# Fitting an antibody to a charged face of a DUF3253 protein

How do you grip a surface that is mostly charge? Our site, on a bacterial DUF3253 domain-containing protein, mixes arginines with acidic side chains and offers only a little hydrocarbon between them. These charges are comfortable in water, so a binder that covers them has to offer something in return.

Here is the target: MSDAAIREAILAAAVARGADKSLCPSEVARALAPEDWRPLMGRVRREAIALAREGRIEVLRKGRPVDPGAEIRGVIRLRIRP

And here is our starting antibody Fv: VH: QVQLQQSGADLVRPGASVKLSCTASGFTVRLYLMHWVKQRPEQGLEWIGRIDTILRSVKYAPKFQDKATLTADTSSNTAYLQLSSLTSEDTAVYYCGRASPLDSWGQGTTLTVSS VL: DIVMTQSQKLMSTSVGDRVSITCKASQIVNKKVAWYQQKPGQSPKPLIYLASLRHTGVPDRFTGSGSGTDFTLTINNVQSDDLADYFCLQYNSFPFTFGAGTKLELK

Here is the predicted structure of the unmutated complex.
């Protein structure tokens, strides 16, 4: 599983969810590896934060966008940034 | 290795149009926002616009709205900047870049508009 | 449009010095400020993004700080290789806008 494939899966899932809603990173991991998705969670999170630092998506905590340059701990959600 | 290879220098006449290219290697242009920037010695760096091929969205700075057209061809992994109705004010170096903010820049294309 | 003002057009320094280059935004841009280095005949090289994060390969003597409207690029222990033009960029609001630049030259 390449980083490019993970990046594409994040963008596809975020676009499909739309800019008014968010998704959990586990949705991406499960789409990529339905029977063994947990090992992908770290890589999905890392790529999602990289996309947010590039202005492509938002990383959310408790429904609010967070600074993607800061250390992000805990549960996050993802949203496309039109 | 991430690289952006831009088309070579061009000399064109006023009133013409030109299409500058920016071919990516080491990444897929479809997955990144692609930007164009104009540089002139006296006017510095000016952001022209950016293209998002997934959302099919282009943003232009107001002064370039009627001058520039940004497109991309994902099959050739190439972004394009078309400039129309060229004048001497369009003489500049043009850069492409990826992501916001630009984290990789092409080598630049020198455009000279001369009668 | 948001104006990014680099009040110092030219700064003279010596190897080993600490230099601070400032950039002031005409409106709040939060932390969406980047810094670029450019040498004659070359494309800009990314240094800092999100006000304070170093791009890969950038020496740690380059540091960025600030939020809101006031931003600073600090170069500690200046090297001769650091003599260049430095530009800030705000990317908080369209259109993205660059500062006019600060030239760092050797005293």
């Amino acid at each position: 599983m390449s980083d490019a494939a993970i990046r594409e899966a994040i963008l596809a899932a975020a676009v499909a969810r739309g800019a008014d809603k968010s998704l959990c990173p586990s949705e991406v991991a499960r789409a990529l590896a339905p029977e063994d998705w947990r090992p992908l969670m770290g890589r999905v999170r890392r790529e999602a934060i990289a996309l947010a630092r590039e202005g492509r998506i938002e990383v959310l905590r408790k429904g609010r966008p967070v600074d993607p340059g800061a250390e992000i701990r805990g549960v996050i959600r993802l949203r496309i940034r039109p | 290795q991430v690289q952006l290879q831009q088309s070579g220098a061009d000399l064109v006449r006023p009133g013409a149009s030109v299409k500058l290219s920016c071919t990516a290697s080491g990444f897929t242009v479809r997955l990144y926002l692609m930007h164009w920037v104009k540089q002139r010695p006296e006017q510095g760096l000016e952001w022209i616009g950016r293209i998002d091929t997934i959302l099919r969205s282009v943003k232009y700075a107001p002064k370039f709205q009627d001058k520039a057209t940004l497109t991309a061809d994902t099959s050739s992994n190439t972004a394009y900047l078309q400039l129309s109705s060229l004048t001497s004010e369009d003489t500049a170096v043009y850069y492409c870049g990826r992501a916001s903010p630009l984290d990789s820049w092409g080598q630049g294309t020198t455009l000279t508009v001369s009668s | 449009d948001i104006v990014m003002t680099q009040s110092q057009k030219l700064m003279s320094t010596s190897v080993g010095d600490r230099v601070s280059i400032t950039c002031k935004a005409s409106q709040i841009v939060n932390k969406k400020v980047a810094w670029y280095q450019q040498k004659p005949g070359q494309s800009p090289k990314p240094l800092i993004y999100l006000a304070s994060l170093r791009h890969t390969g950038v020496p740690d003597r380059f540091t960025g700080s600030g939020s809101g409207t006031d931003f600073t690029l600090t170069i500690n222990n200046v090297q001769s290789d650091d003599l260049a033009d430095y530009f800030c960029l705000q990317y908080n609001s369209f259109p993205f806008t660059f500062g006019a630049g600060t030239k760092l030259e050797l005293k």

Residues are numbered sequentially along each chain, not by an antibody convention. Every structure and binding outcome you will see is predicted, and none is measured.

At the outset, the heavy chain covers the target helix bearing Arg7, Glu8 and Leu11, and reaches target Glu54 and Arg56. The light chain gathers around target Arg53 and the loop at Asp67. We compare each design with the current lead, the best so far, beginning with this antibody.

## Heavy-chain tyrosine 32 to arginine and isoleucine 54 to leucine

Heavy-chain Tyr32 lies against target Arg7 and hydrogen-bonds to it, while heavy-chain Ile54 rests on target Leu11. Predicted affinity following these replacements turns out far lower.

No reliable pose emerges. Putting an arginine beside Arg7 plausibly causes repulsion, but we cannot separate that from the change of shape at position 54.

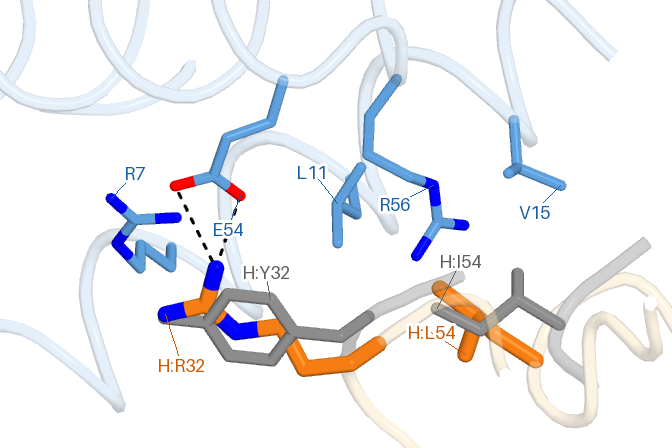
Heavy-chain tyrosine 32 to arginine and isoleucine 54 to leucine, with old side chains gray, new ones orange, and target residues including Arg7 and Leu11 blue. These views use one predicted model apiece and draw its polar contacts as dashes; the text goes by what most predictions agree on, which may be fewer bonds.

## Light-chain tyrosine 49 to valine and leucine 53 to glycine

Light-chain Tyr49, a framework residue, and Leu53, in CDR-L2, both lean on target Arg53. Modelled binding with this pair worsens sharply.

The complex is too uncertain to read contacts from. An arginine has a hydrocarbon stem and a flat head that neighbours can cover, and shrinking both residues probably removes much of that cover.

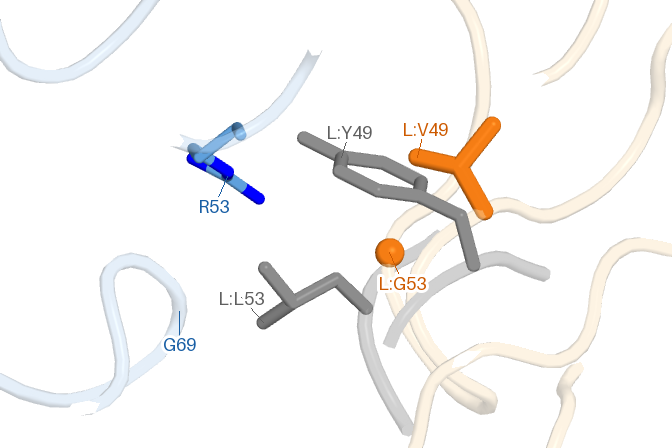
Light-chain tyrosine 49 to valine and leucine 53 to glycine, near target Arg53 and Gly69.

## Heavy-chain leucine 31 to phenylalanine and light-chain lysine 31 to histidine

Heavy-chain Leu31 nestles against target Arg7, Glu8 and Leu11, and light-chain Lys31 forms a salt bridge with target Asp67. For this design, the predicted outcome is a large loss of affinity.

We get no dependable placement. The phenyl ring may crowd the helix, and histidine, shorter and mostly neutral, is a poor substitute in a salt bridge. Either could be responsible.

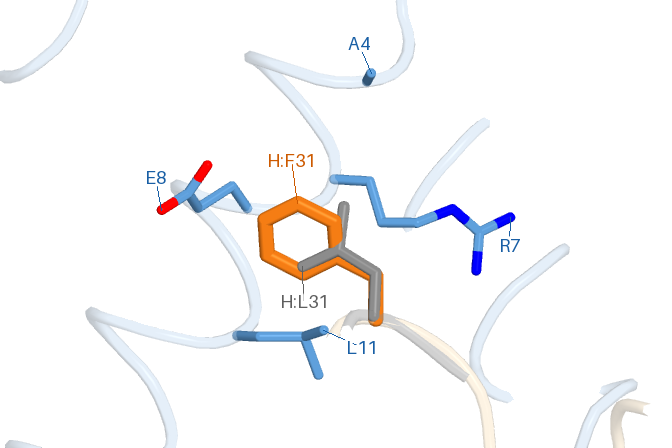
Heavy-chain leucine 31 to phenylalanine, laid onto the earlier pose beside target Ala4, Arg7, Glu8 and Leu11.

## Heavy-chain alanine 99 to threonine and light-chain tyrosine 49 to phenylalanine

Heavy-chain Ala99, in CDR-H3, touches target Glu54, and light-chain Tyr49 lies on target Arg53. On this prediction, the replacements would make binding stronger, so both go forward in a new lead.

Thr99 and Phe49 keep the same partners, but their surroundings shift. Heavy-chain Leu31 gains a backbone hydrogen bond to target Arg56, and heavy-chain Asp103 no longer sits close to the like charge of Glu54. Heavy-chain Leu55 leaves target Ile80, and light-chain Leu53 leaves Arg53, now resting on target Gly69. The gain may come from this reseating, though neither replacement can claim it alone.

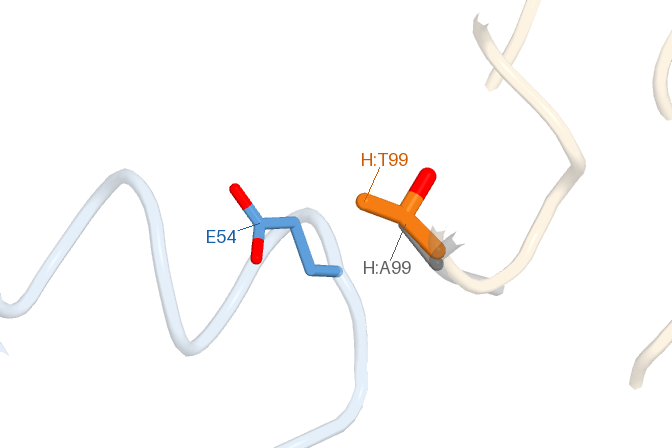
Heavy-chain alanine 99 to threonine, beside target Glu54.

## Heavy-chain serine 100 to lysine and light-chain leucine 53 to glutamine

In the current lead, heavy-chain Ser100 only grazes target Arg53 and Glu54, while light-chain Leu53 sits on Gly69. Computed affinity following these replacements turns out much lower.

The antibody finds no convincing position. We have added a charge and made a hydrophobic contact polar, and this design alone cannot tell us which matters.

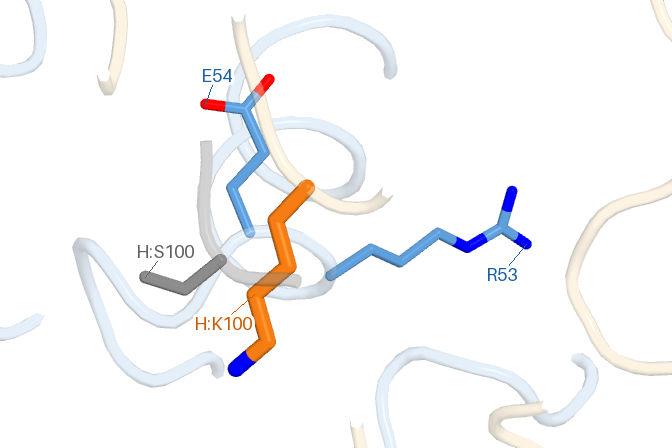
Heavy-chain serine 100 to lysine, near target Arg53 and Glu54.

## Heavy-chain arginine 30 to tryptophan and serine 100 to tyrosine

Heavy-chain Arg30 makes a salt bridge with target Glu8, and Ser100 brushes Arg53 and Glu54. Predicted binding with aromatic rings at these positions worsens greatly.

There is no trustworthy pose to inspect. Tryptophan cannot supply the charge that Glu8 pairs with, and tyrosine may be too broad for the serine's place, so the cause stays open.

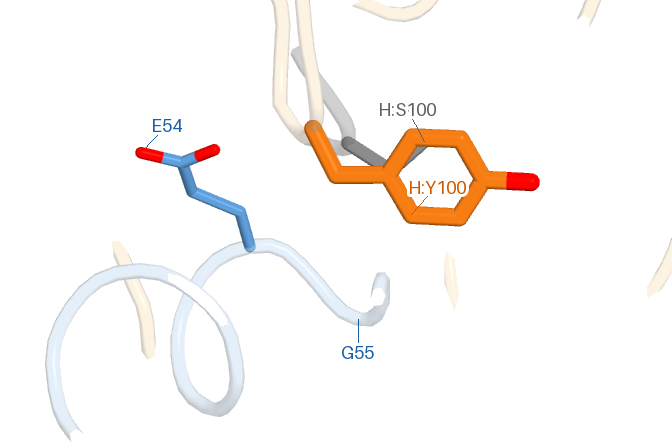
Heavy-chain serine 100 to tyrosine, near target Glu54 and Gly55.

## Heavy-chain serine 100 to lysine and light-chain leucine 53 to isoleucine

Again we start from heavy-chain Ser100 skimming Arg53 and Glu54, and light-chain Leu53 on Gly69. Here the predicted outcome is little change in affinity, and the current lead stays.

Ile53 keeps the Gly69 contact. Lys100 settles against Glu54, and heavy-chain Thr99 gains a hydrogen bond to that glutamate, but the lysine also approaches positively charged target Arg81. With lysine tolerated here, suspicion for the earlier loss moves to the glutamine.

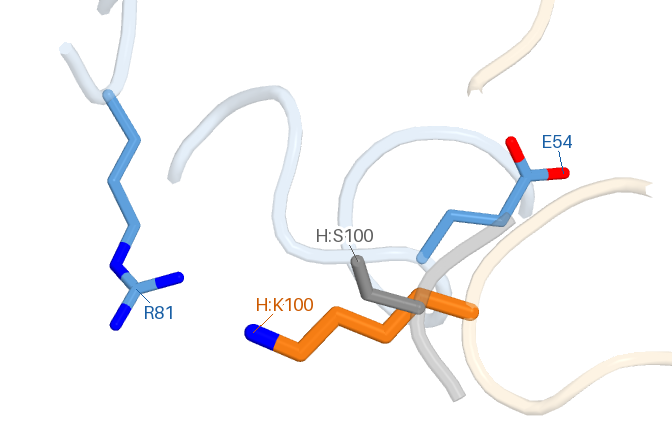
Heavy-chain serine 100 to lysine, with target Glu54 and Arg81.

## Heavy-chain serine 100 to lysine

Now only Ser100 changes, with its light touch on Arg53 and Glu54. On this prediction, the replacement would make binding essentially no different, and it is not kept.

We see the same contacts with Glu54 and the same approach to Arg81, so attraction and repulsion may roughly cancel. The comparison also suggests that isoleucine at light-chain 53 is close to neutral.

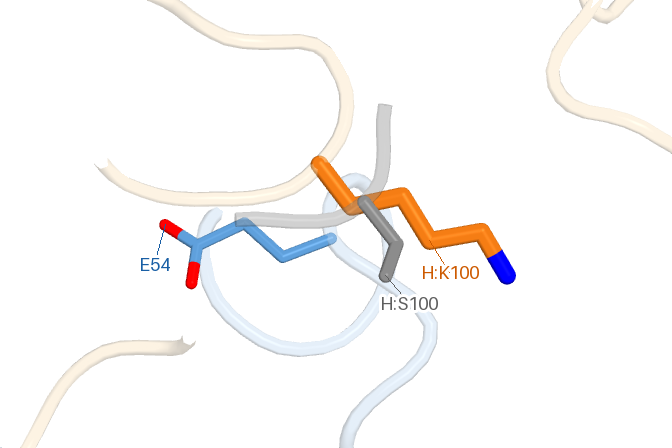
Heavy-chain serine 100 to lysine, beside target Glu54.

## Heavy-chain leucine 31 to isoleucine

Heavy-chain Leu31 fits against target Arg7 and Glu8, with backbone hydrogen bonds to Arg7 and Arg56. Predicted affinity following this replacement turns out far lower.

Merely moving a methyl group leaves us without a credible pose. Isoleucine branches right next to the backbone and may disturb both the fit and those hydrogen bonds. Shape seems to matter here beyond hydrophobicity, which would also fit the earlier phenylalanine design.

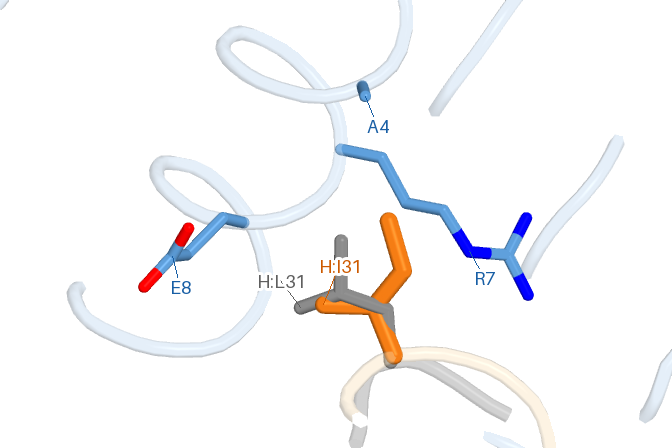
Heavy-chain leucine 31 to isoleucine, near target Ala4, Arg7 and Glu8.

## Light-chain leucine 53 to glutamine

This time the leucine resting on target Gly69 is the only residue to change. Modelled binding with glutamine worsens severely.

No clear pose forms, so glutamine is enough to account for the loss we saw when it accompanied heavy-chain Lys100. Presumably its amide gives up water at this spot without finding a good hydrogen-bonding partner.

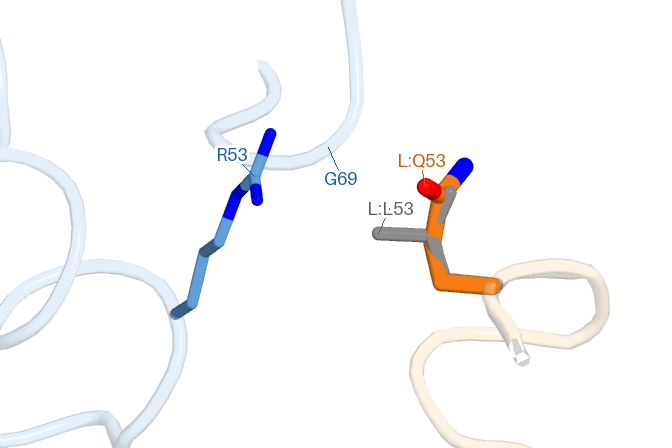
Light-chain leucine 53 to glutamine, near target Arg53 and Gly69.

## Light-chain leucine 50 to phenylalanine

Light-chain Leu50, in CDR-L2, lies against target Arg53. For phenylalanine, the predicted outcome is a loss of affinity.

The ring sits instead on target Asp67, Pro68 and Gly69, while heavy-chain Ser100 draws closer to Glu54. These new contacts apparently do not repay the loss of leucine's cover on Arg53.

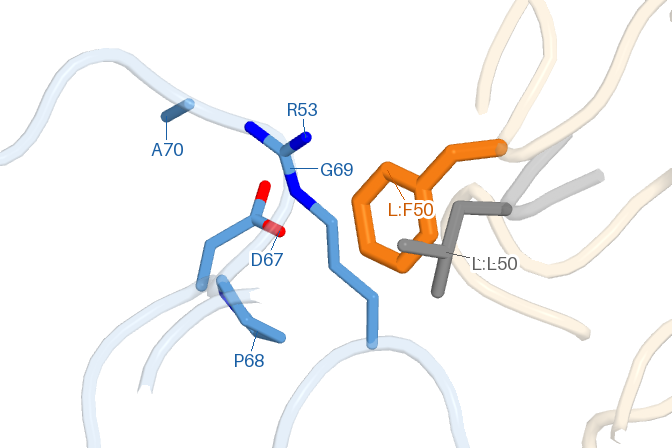
Light-chain leucine 50 to phenylalanine, with target Arg53, Asp67, Pro68 and Gly69.

## Heavy-chain aspartate 52 to serine

Heavy-chain Asp52, in CDR-H2, forms a salt bridge with target Arg56. On this prediction, serine would make binding much weaker.

The complex loses any well-defined arrangement. Arg56 also lies against heavy-chain Leu33, and an arginine sheltered like that probably needs a countercharge, which a hydroxyl cannot provide.

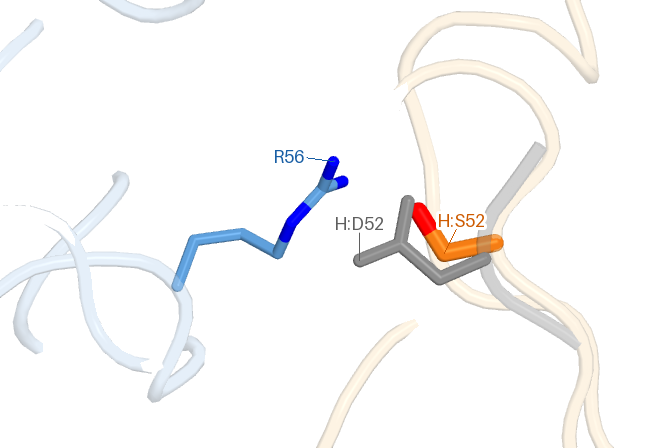
Heavy-chain aspartate 52 to serine, laid onto the earlier pose beside target Arg56.

## Heavy-chain aspartate 52 to alanine and light-chain phenylalanine 49 to tyrosine

Heavy-chain Asp52 pairs with Arg56, and light-chain Phe49 lies on Arg53. Computed affinity following these replacements turns out far lower.

Once more we have no reliable pose. The starting antibody accommodates Tyr49, whereas removing the aspartate is damaging by itself, so the missing salt bridge is the likelier cause.

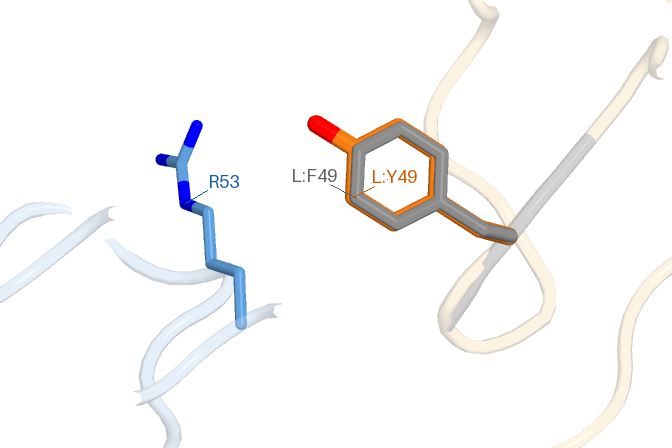
Light-chain phenylalanine 49 to tyrosine, laid onto the earlier pose beside target Arg53.

## Light-chain leucine 53 to phenylalanine

We return to the leucine on target Gly69. Predicted binding with phenylalanine there worsens markedly.

The antibody cannot be placed with any assurance. Since isoleucine is tolerated, while glutamine and phenylalanine are not, I infer that this spot needs a side chain both nonpolar and about leucine's size.

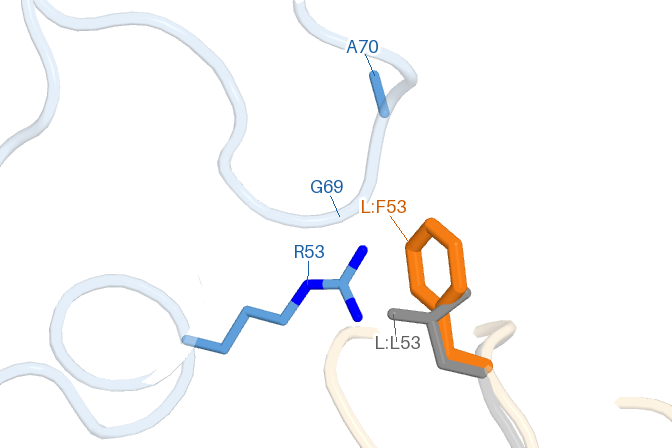
Light-chain leucine 53 to phenylalanine, near target Arg53, Gly69 and Ala70.

## Heavy-chain tyrosine 32 to arginine and isoleucine 54 to leucine, with Thr99 present

This pair, which replaces residues facing target Arg7 and Leu11, now enters a lead carrying heavy-chain Thr99 and light-chain Phe49. The predicted outcome is a steep loss of affinity.

As before, the pose is unresolved. Repulsion from Arg7 remains a reasonable guess, but the replacements are still not separated.

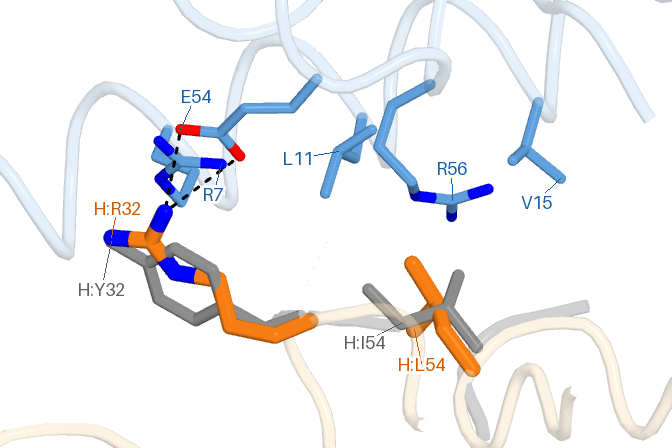
Heavy-chain tyrosine 32 to arginine and isoleucine 54 to leucine, with target residues including Arg7 and Leu11.

## Light-chain lysine 32 to arginine

Light-chain Lys32, in CDR-L1, sits near the like charge of target Arg81. On this prediction, arginine would make binding stronger, and this design becomes the current lead.

Arg32 hydrogen-bonds to the backbone of target Ala52 and Arg53. Near the end of a helix, carbonyl oxygens often lack partners, and arginine's broad head suits them well. That probably outweighs heavy-chain Leu55 losing contact with target Pro82. Notice that Arg81 is still close by.

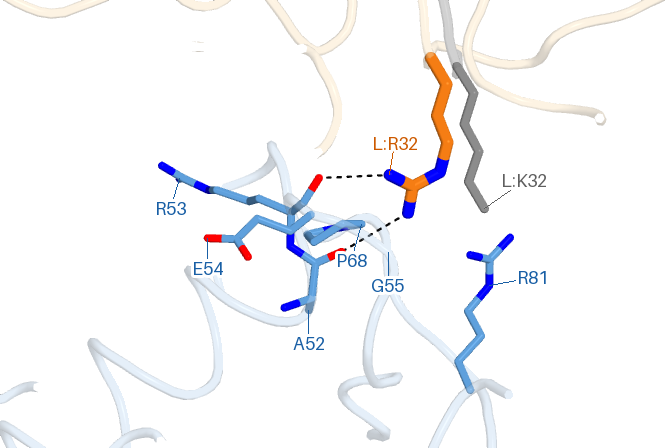
Light-chain lysine 32 to arginine, with target residues including Ala52, Arg53 and Arg81.

## Light-chain leucine 50 to phenylalanine, with Arg32 present

Light-chain Leu50 still lies on target Arg53, which now also bonds to Arg32. Predicted affinity following the replacement turns out lower, so the lead is unchanged.

The ring again goes to Asp67, Pro68 and Gly69. Light-chain Leu53 picks up contact with Arg53, but heavy-chain Leu31 stops packing against Arg7. In both backgrounds, leucine appears to be the better partner for Arg53.

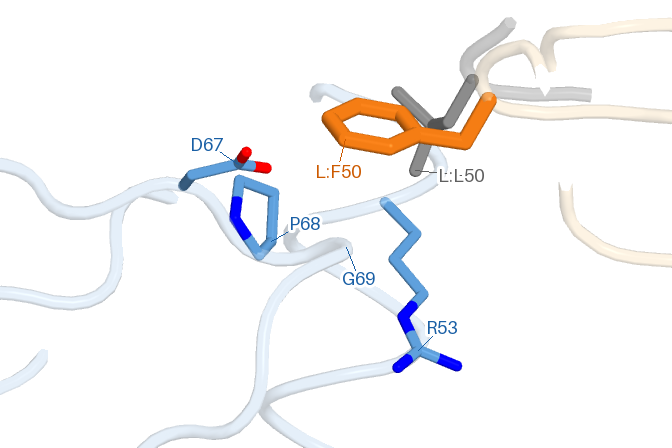
Light-chain leucine 50 to phenylalanine, with target Arg53, Asp67, Pro68 and Gly69.

## What this target wants

The best design carries heavy-chain alanine 99 to threonine, light-chain tyrosine 49 to phenylalanine and light-chain lysine 32 to arginine. It is predicted to bind far better than the start, though its modelled interface is only moderately certain.

Here is its sequence: VH: QVQLQQSGADLVRPGASVKLSCTASGFTVRLYLMHWVKQRPEQGLEWIGRIDTILRSVKYAPKFQDKATLTADTSSNTAYLQLSSLTSEDTAVYYCGRTSPLDSWGQGTTLTVSS VL: DIVMTQSQKLMSTSVGDRVSITCKASQIVNKRVAWYQQKPGQSPKPLIFLASLRHTGVPDRFTGSGSGTDFTLTINNVQSDDLADYFCLQYNSFPFTFGAGTKLELK

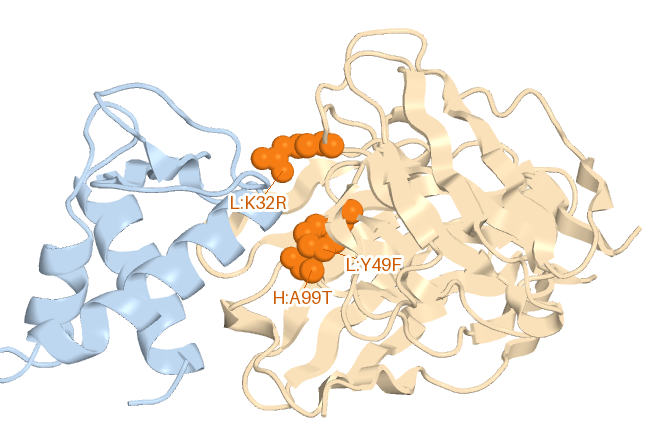
The final complex, with the target pale blue, the binder pale orange and side chains that differ from the start as orange spheres.

The predictions favor matched charges, most clearly heavy-chain Asp52 against target Arg56. Heavy-chain Arg30 with target Glu8 and light-chain Lys31 with target Asp67 also look worth keeping, though neither is tested alone. They favor hydrogen-bond donors around the helix end as well: light-chain Arg32 for the backbone of Ala52 and Arg53, and heavy-chain Thr99 for Glu54, a replacement whose benefit is seen only together with light-chain Phe49.

Between the charges, they favor closely fitted hydrocarbon: leucine at heavy-chain 31 against Arg7 and Glu8, leucine at light-chain 50 on Arg53, and leucine or isoleucine at light-chain 53 on Gly69. Heavy-chain Tyr32, Leu33 and Ile54 complete the cover over Arg7, Arg56 and Leu11.

They argue against removing the charge that faces Arg56, swapping those fitted leucines for aromatic rings, branching heavy-chain 31 next to the backbone, or setting a polar amide against Gly69.